The target was a DUF5666 domain-containing protein from Haladaptatus, possibly a single domain of the full protein. Its binding site spanned several strands and adjoining loops, where acidic and basic side chains lay among a few nonpolar and aromatic ones.

Target sequence: MTLVQTLGDVELGERIRMTVDGDSTIEGEATPVDYDPEERLRVEIDGEEDSRVRRDVRADRKNGDWTTPKVRRYTPNQGDWAVRGVVTDVRIEER

Starting design, a helical minibinder of 87 residues: RRFRDLLIALYRRIKGKSPEEVIRIFKKYAPDLTDEELAELLAILLEMGDPDNPEEIADKAVEFAAAVGMSGMEFHELLEAVLEELQ

Computed backbone of the complex, before any changes:
């Protein structure tokens, strides 16, 4: 299964583990925000970090092809979402 | 339930109600939020009535939750609780 297909099958509260840029790992409980197989994917990853920090994974379908899923991070002092890296592997661990 | 669908469902239940009534219900489940913060959330939810870009509205809602210190799961649970009460 592709990264997008794996992330798109995630259900509310499932724990996922992702490798970012091939070397760092993030994990947490997923809150599916949006998945349209023809258009876009966004999944928020909850965690035990700062409660004001948000992380999600975003991909878009452009010209029939998916962009590579990217991790984004939001902090209140930036006021916008910043790309933090590219998802290179994803596993759904358990519920 | 997708987050976008949750926002749409909430919009349908809060449209036509007074802001005071909606804020009162939200405060039941999120007593730490101020009236000003809840008015901001209500304005975001009401944008679902004529969305040019539903994803931007969903982004605003997620950004609101971060600004008030609610985790994604806490915020999702808040919205579901309010939706349940409004049904």
């Amino acid at each position: 299964m592709t990264l997008v297909q794996t992330l798109g099958d995630v259900e509310l509260g499932e724990r996922i583990r992702m490798t970012v840029d091939g070397d760092s790992t993030i994990e947490g409980e997923a809150t599916p925000v949006d998945y349209d197989p023809e258009e876009r994917l966004r999944v928020e990853i909850d965690g035990e970090e700062d409660s004001r920090v948000r992380r999600d994974v975003r991909a878009d379908r452009k010209n029939g092809d998916w962009t590579t899923p990217k991790v984004r991070r939001y902090t209140p002092n930036q006021g916008d979402w910043a790309v933090r890296g590219v998802v290179t592997d994803v596993r759904i661990e358990e519920r | 339930r997708r987050f976008r669908d949750l926002l749409i469902a909430l919009y349908r239940r809060i449209k036509g109600k007074s802001p005071e009534e909606v804020i009162r219900i939200f405060k039941k489940y999120a007593p730490d939020l101020t009236d000003e913060e809840l008015a901001e959330l209500l304005a975001i939810l009401l944008e679902m009535g004529d969305p040019d870009n539903p994803e931007e509205i969903a982004d605003k809602a997620v950004e609101f939750a971060a600004a008030v210190g609610m985790s994604g799961m806490e915020f999702h649970e808040l919205l579901e609780a309010v939706l349940e009460e409004l049904q």

All structures and binding effects here were predictions, so experiments might show otherwise. Each trial made swaps in the best binder so far, the incumbent, and was judged against it.

The first trial combined E55K in helix 4 with S71Y in the following loop, and the variant was predicted to bind far less avidly than the start. E55 had rested against target R40, near the like charge of D34, while S71 had only grazed the target. No reliable pose emerged, and neither swap could be singled out.

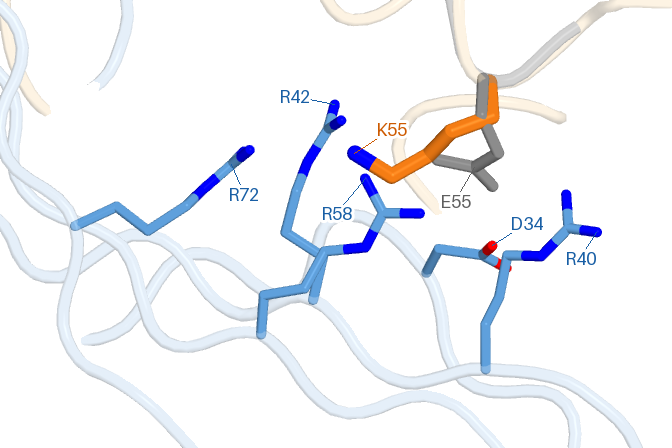
E55K laid onto the earlier pose, with the old side chain gray, the new one orange, and target residues including D34, R40 and R42 blue. Only one of the repeated predictions is pictured each time, with dashes for its possible hydrogen bonds; the text follows the consensus of the predictions, so the two can differ.

Carrying S71R, the binder formed a far stronger predicted interaction. Serine had scarcely reached target D46, S51 and R54. Arginine made a salt bridge with D46, lay against S51 and hydrogen-bonded to the target backbone at E48 and E49. Its length and positive charge apparently suited this acidic loop, and the variant became the incumbent.

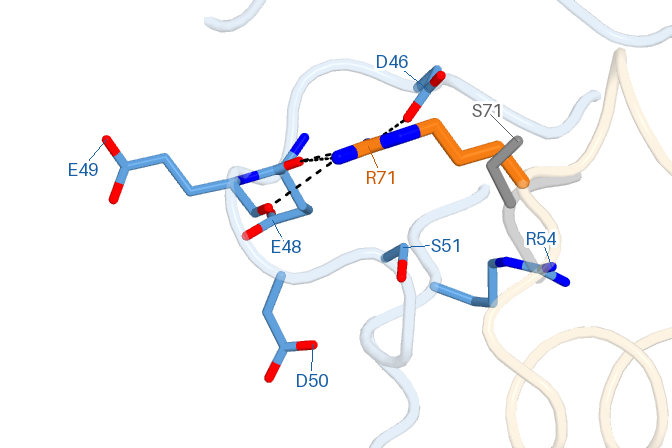
S71R beside target D46, E48, E49 and S51.

R4Y, in helix 1, seemed to hurt predicted binding badly. Tyrosine kept the backbone hydrogen bond to target V33 but merely leaned on D34, where arginine had formed a salt bridge. Losing that pairing probably outweighed any relief of repulsion from target R40.

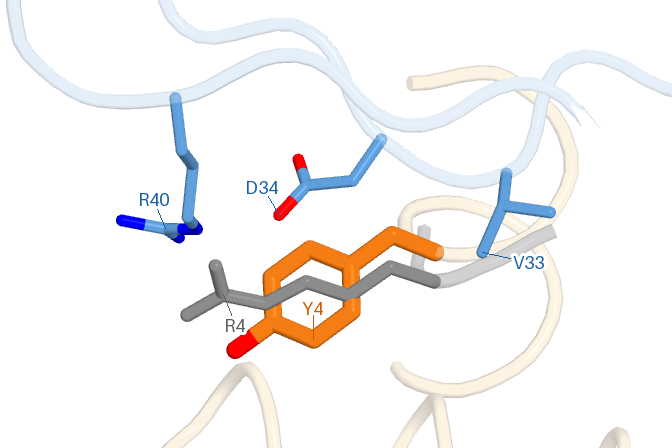
R4Y beside target V33, D34 and R40.

When V62S was introduced in helix 4, the computed verdict was essentially no change. Valine's contact with target W81 gave way to hydrogen bonds with target E44 and R54, perhaps an even trade. The incumbent stayed.

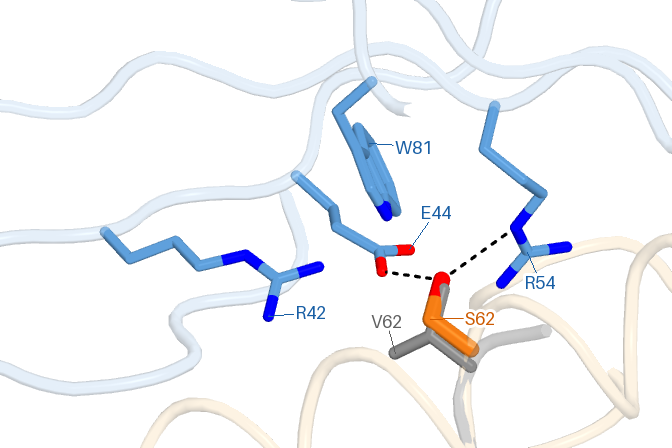
V62S beside target E44, R54 and W81.

Given A67D, near the end of helix 4, binding was expected to diminish. Alanine had brushed target R52, whereas aspartate hydrogen-bonded to target Y74. Elsewhere, binder R2 and F3 lost contacts with target P32, and R2 its bond to G8, which may have cost more than the new bond supplied.

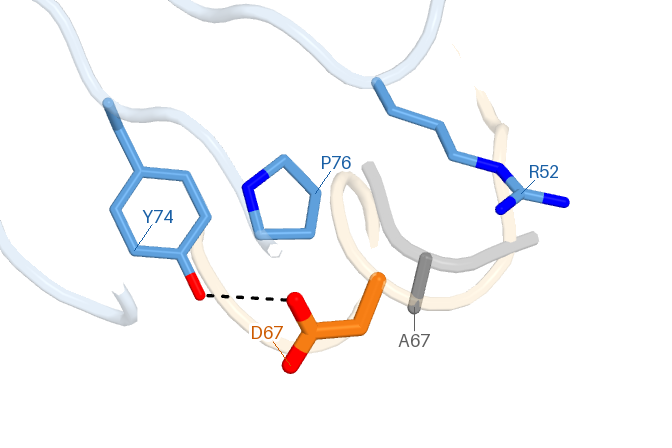
A67D beside target R52, Y74 and P76.

The variant combining R4Y with A58F was predicted to bind more avidly, and became the incumbent. Y4 again gave up the salt bridge with target D34. In helix 4, however, an alanine that hardly reached target R42 became a ring lying across V33, D34 and R42. Since R4Y alone had hurt the same incumbent, the rescue pointed to F58, plausibly through filling empty space. Whether Y4 helped in its company remained unknown.

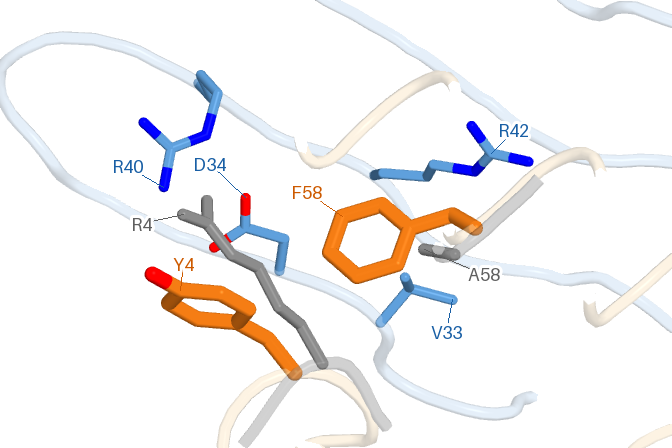
R4Y and A58F beside target V33, D34, R40 and R42.

With E63M in helix 4, the modelled interaction was far weaker than the incumbent's. Methionine still touched target Y74 but lacked glutamate's hydrogen bond to W81, and binder R2 and Y4 lost some packing. Nonpolar contact alone appeared insufficient here.

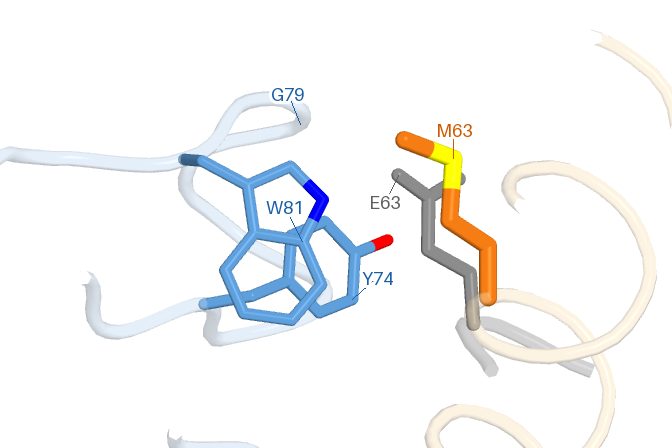
E63M beside target Y74, G79 and W81.

V62S, tried on the newer incumbent, appeared to harm predicted binding greatly. Valine had now been nestled against both target R54 and W81. Serine retained contact with W81 and hydrogen-bonded to E44 and, through the backbone, R54, but lost the packing on R54. Valine's larger role may explain why a previously neutral swap became costly.

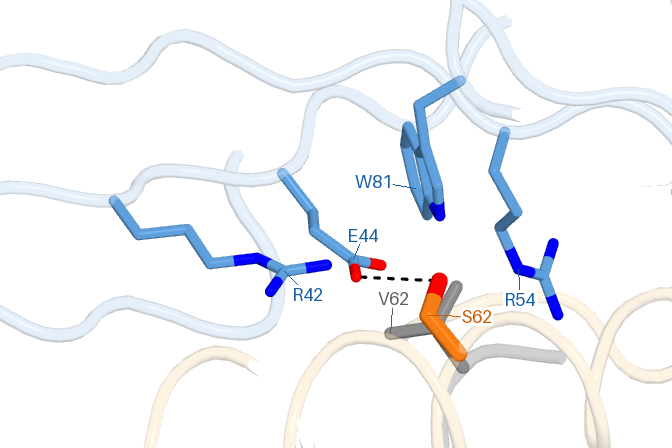
V62S among target R42, E44, R54 and W81.

Once F3W and E63Y were introduced together, the predicted verdict was severe impairment. In helix 1, W3 preserved the backbone bonds to target P32 and V33, while Y63 still touched target Y74 and bonded to W81. Binder R2 lost its bond to target G8, and Y4 its packing on D34, but the contacts did not clearly explain the result or implicate either swap.

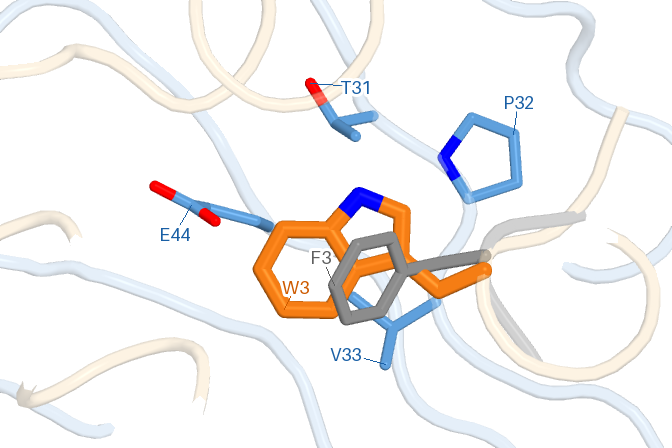
F3W beside target T31, P32 and V33.

Given M73E in helix 5, much poorer binding was expected. Methionine had covered target L12 and G13, whereas glutamate touched only L12. Placing a charge against this nonpolar patch probably carried a penalty for shedding water.

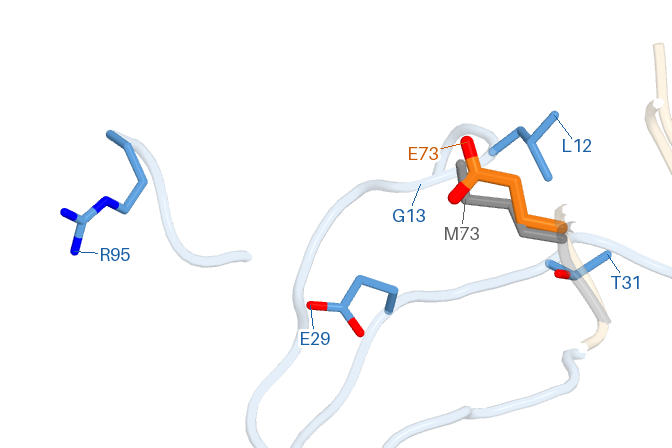
M73E beside target L12, G13 and E29.

The E55N variant was predicted to bind more avidly than the incumbent, and replaced it. In that incumbent, glutamate had formed salt bridges with target R42 and R58 but sat near acidic D34. Asparagine hydrogen-bonded to R42 and still rested on R58. A neutral amide seemingly fitted these mixed charges better, keeping both partners without the repulsion.

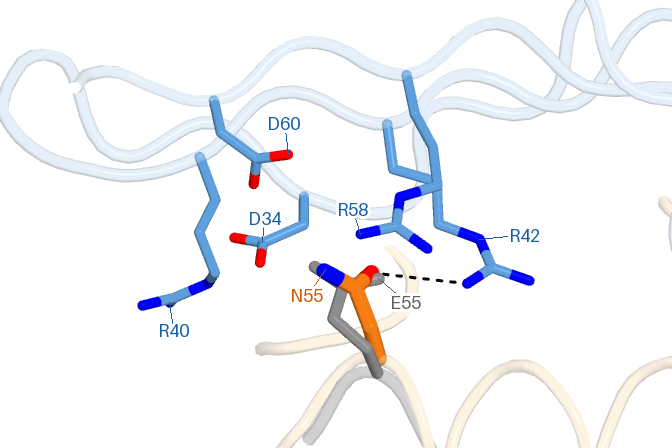
E55N beside target D34, R42 and R58.

Carrying F58Y and E63F, the binder made a much weaker computed interaction. Y58 stayed against target D34 and R42 but lost V33. F63 lay against target Y74, D80 and W81, yet its ring could not reproduce glutamate's hydrogen bond to W81. Either loss could have contributed.

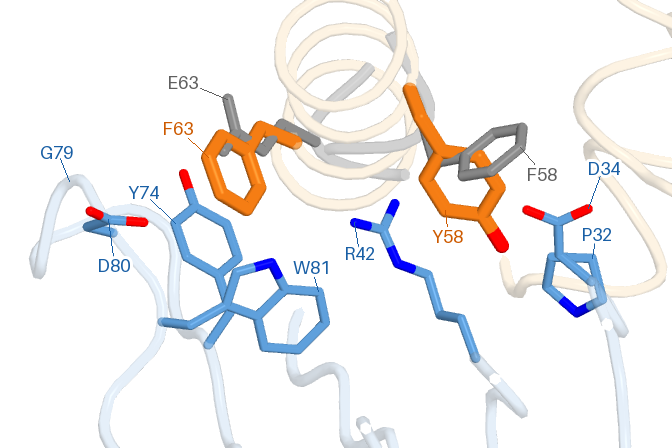
F58Y and E63F beside target D34, R42, Y74, D80 and W81.

N55W looked very damaging to predicted binding. Tryptophan abandoned target R42 and R58 for D34, D36, E39 and R40, hydrogen-bonding to E39, while binder R2 lost several contacts. The bulky ring touched more residues but apparently could not replace the small amide's bonds to R42.

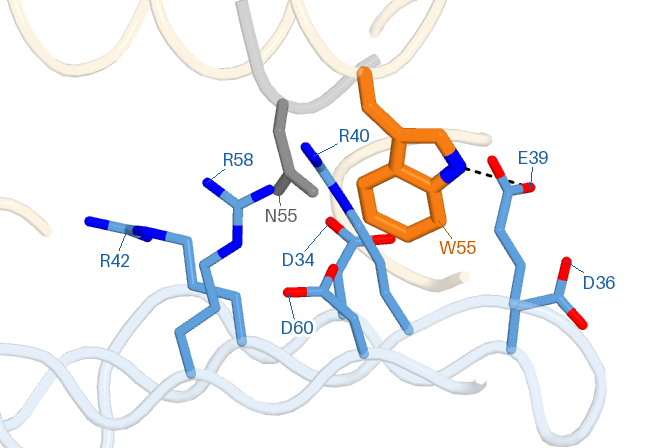
N55W beside target D34, D36, E39, R40 and R42.

When E63D was introduced, the computed verdict was a large loss of binding. Aspartate kept the charge and the hydrogen bond to target W81, but contact with Y74 vanished and the pose shifted. A side chain one carbon shorter was probably unable to serve both aromatic residues.

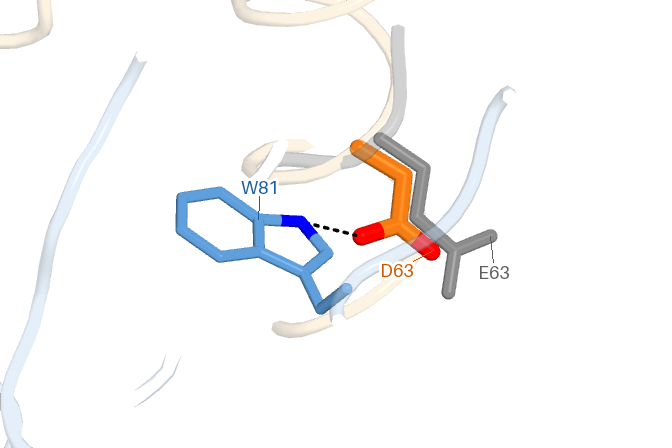
E63D beside target W81, with the old binder laid onto the new pose.

Given R2F and D59Y, binding was expected to fall sharply. Near the binder's amino terminus, F2 lay along target P32 to Y35 but lost arginine's hydrogen bond to the G8 backbone. In helix 4, Y59 exchanged salt bridges with target R42 and R72 for packing on R42 and R58 and hydrogen bonds to R58 and R72. Both swaps removed a charged partner, and their effects could not be separated.

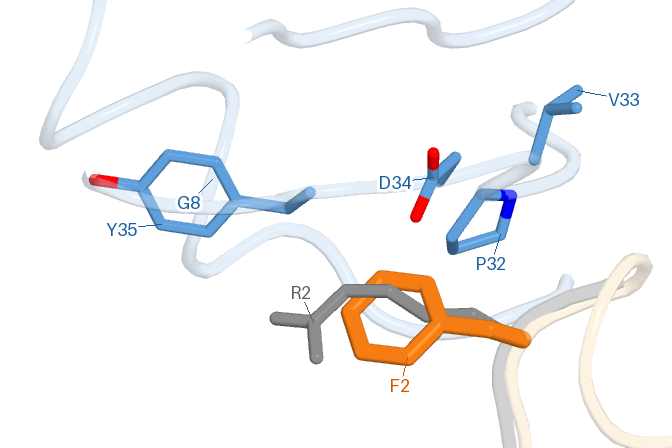
R2F beside target G8, P32, V33, D34 and Y35.

The H76D variant was predicted to bind far less avidly. Histidine, in helix 5, had rested on target L12, whereas aspartate found no lasting contact and the binder adopted a different pose. As at binder position 73, a carboxylate seemed ill suited to this leucine.

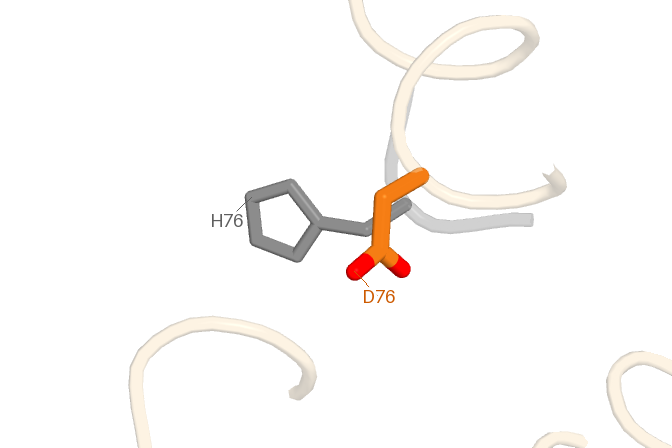
H76D, with the old binder laid onto the new pose.

The best design overall carried R4Y, E55N, A58F and S71R. It was predicted to bind far better than the start, with a confidently modelled interface.

Final sequence: RRFYDLLIALYRRIKGKSPEEVIRIFKKYAPDLTDEELAELLAILLEMGDPDNPNEIFDKAVEFAAAVGMRGMEFHELLEAVLEELQ

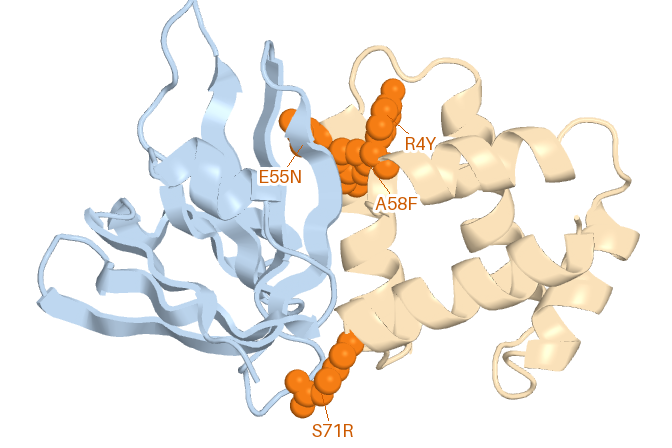
The final complex, with the target pale blue, the binder pale orange and side chains that differ from the start as orange spheres.

The predictions favored a binder whose helix 4 matched the target's strands in both size and polarity. That meant a small neutral amide at 55 between opposing target charges, phenylalanine at 58 across target V33, D34 and R42, valine at 62 against R54 and W81, and glutamate at 63 reaching both Y74 and W81. Aspartate at 59 paired with target R42 and R72, although its contribution was never isolated. Beyond that helix, the predictions favored arginine at 71 for the acidic loop, and methionine at 73 and histidine at 76 against target L12. Binder residues 2 to 4 held the target strand from P32 to Y35, partly through backbone bonds, with no evidence that tyrosine at 4 was itself an advantage.

They disfavored acidic side chains at binder positions 67, 73 and 76, tryptophan at 55, serine at 62 once Y4 and F58 were present, and R4Y without A58F. Every variant that replaced E63 was predicted to bind far worse, even the one that kept its charge.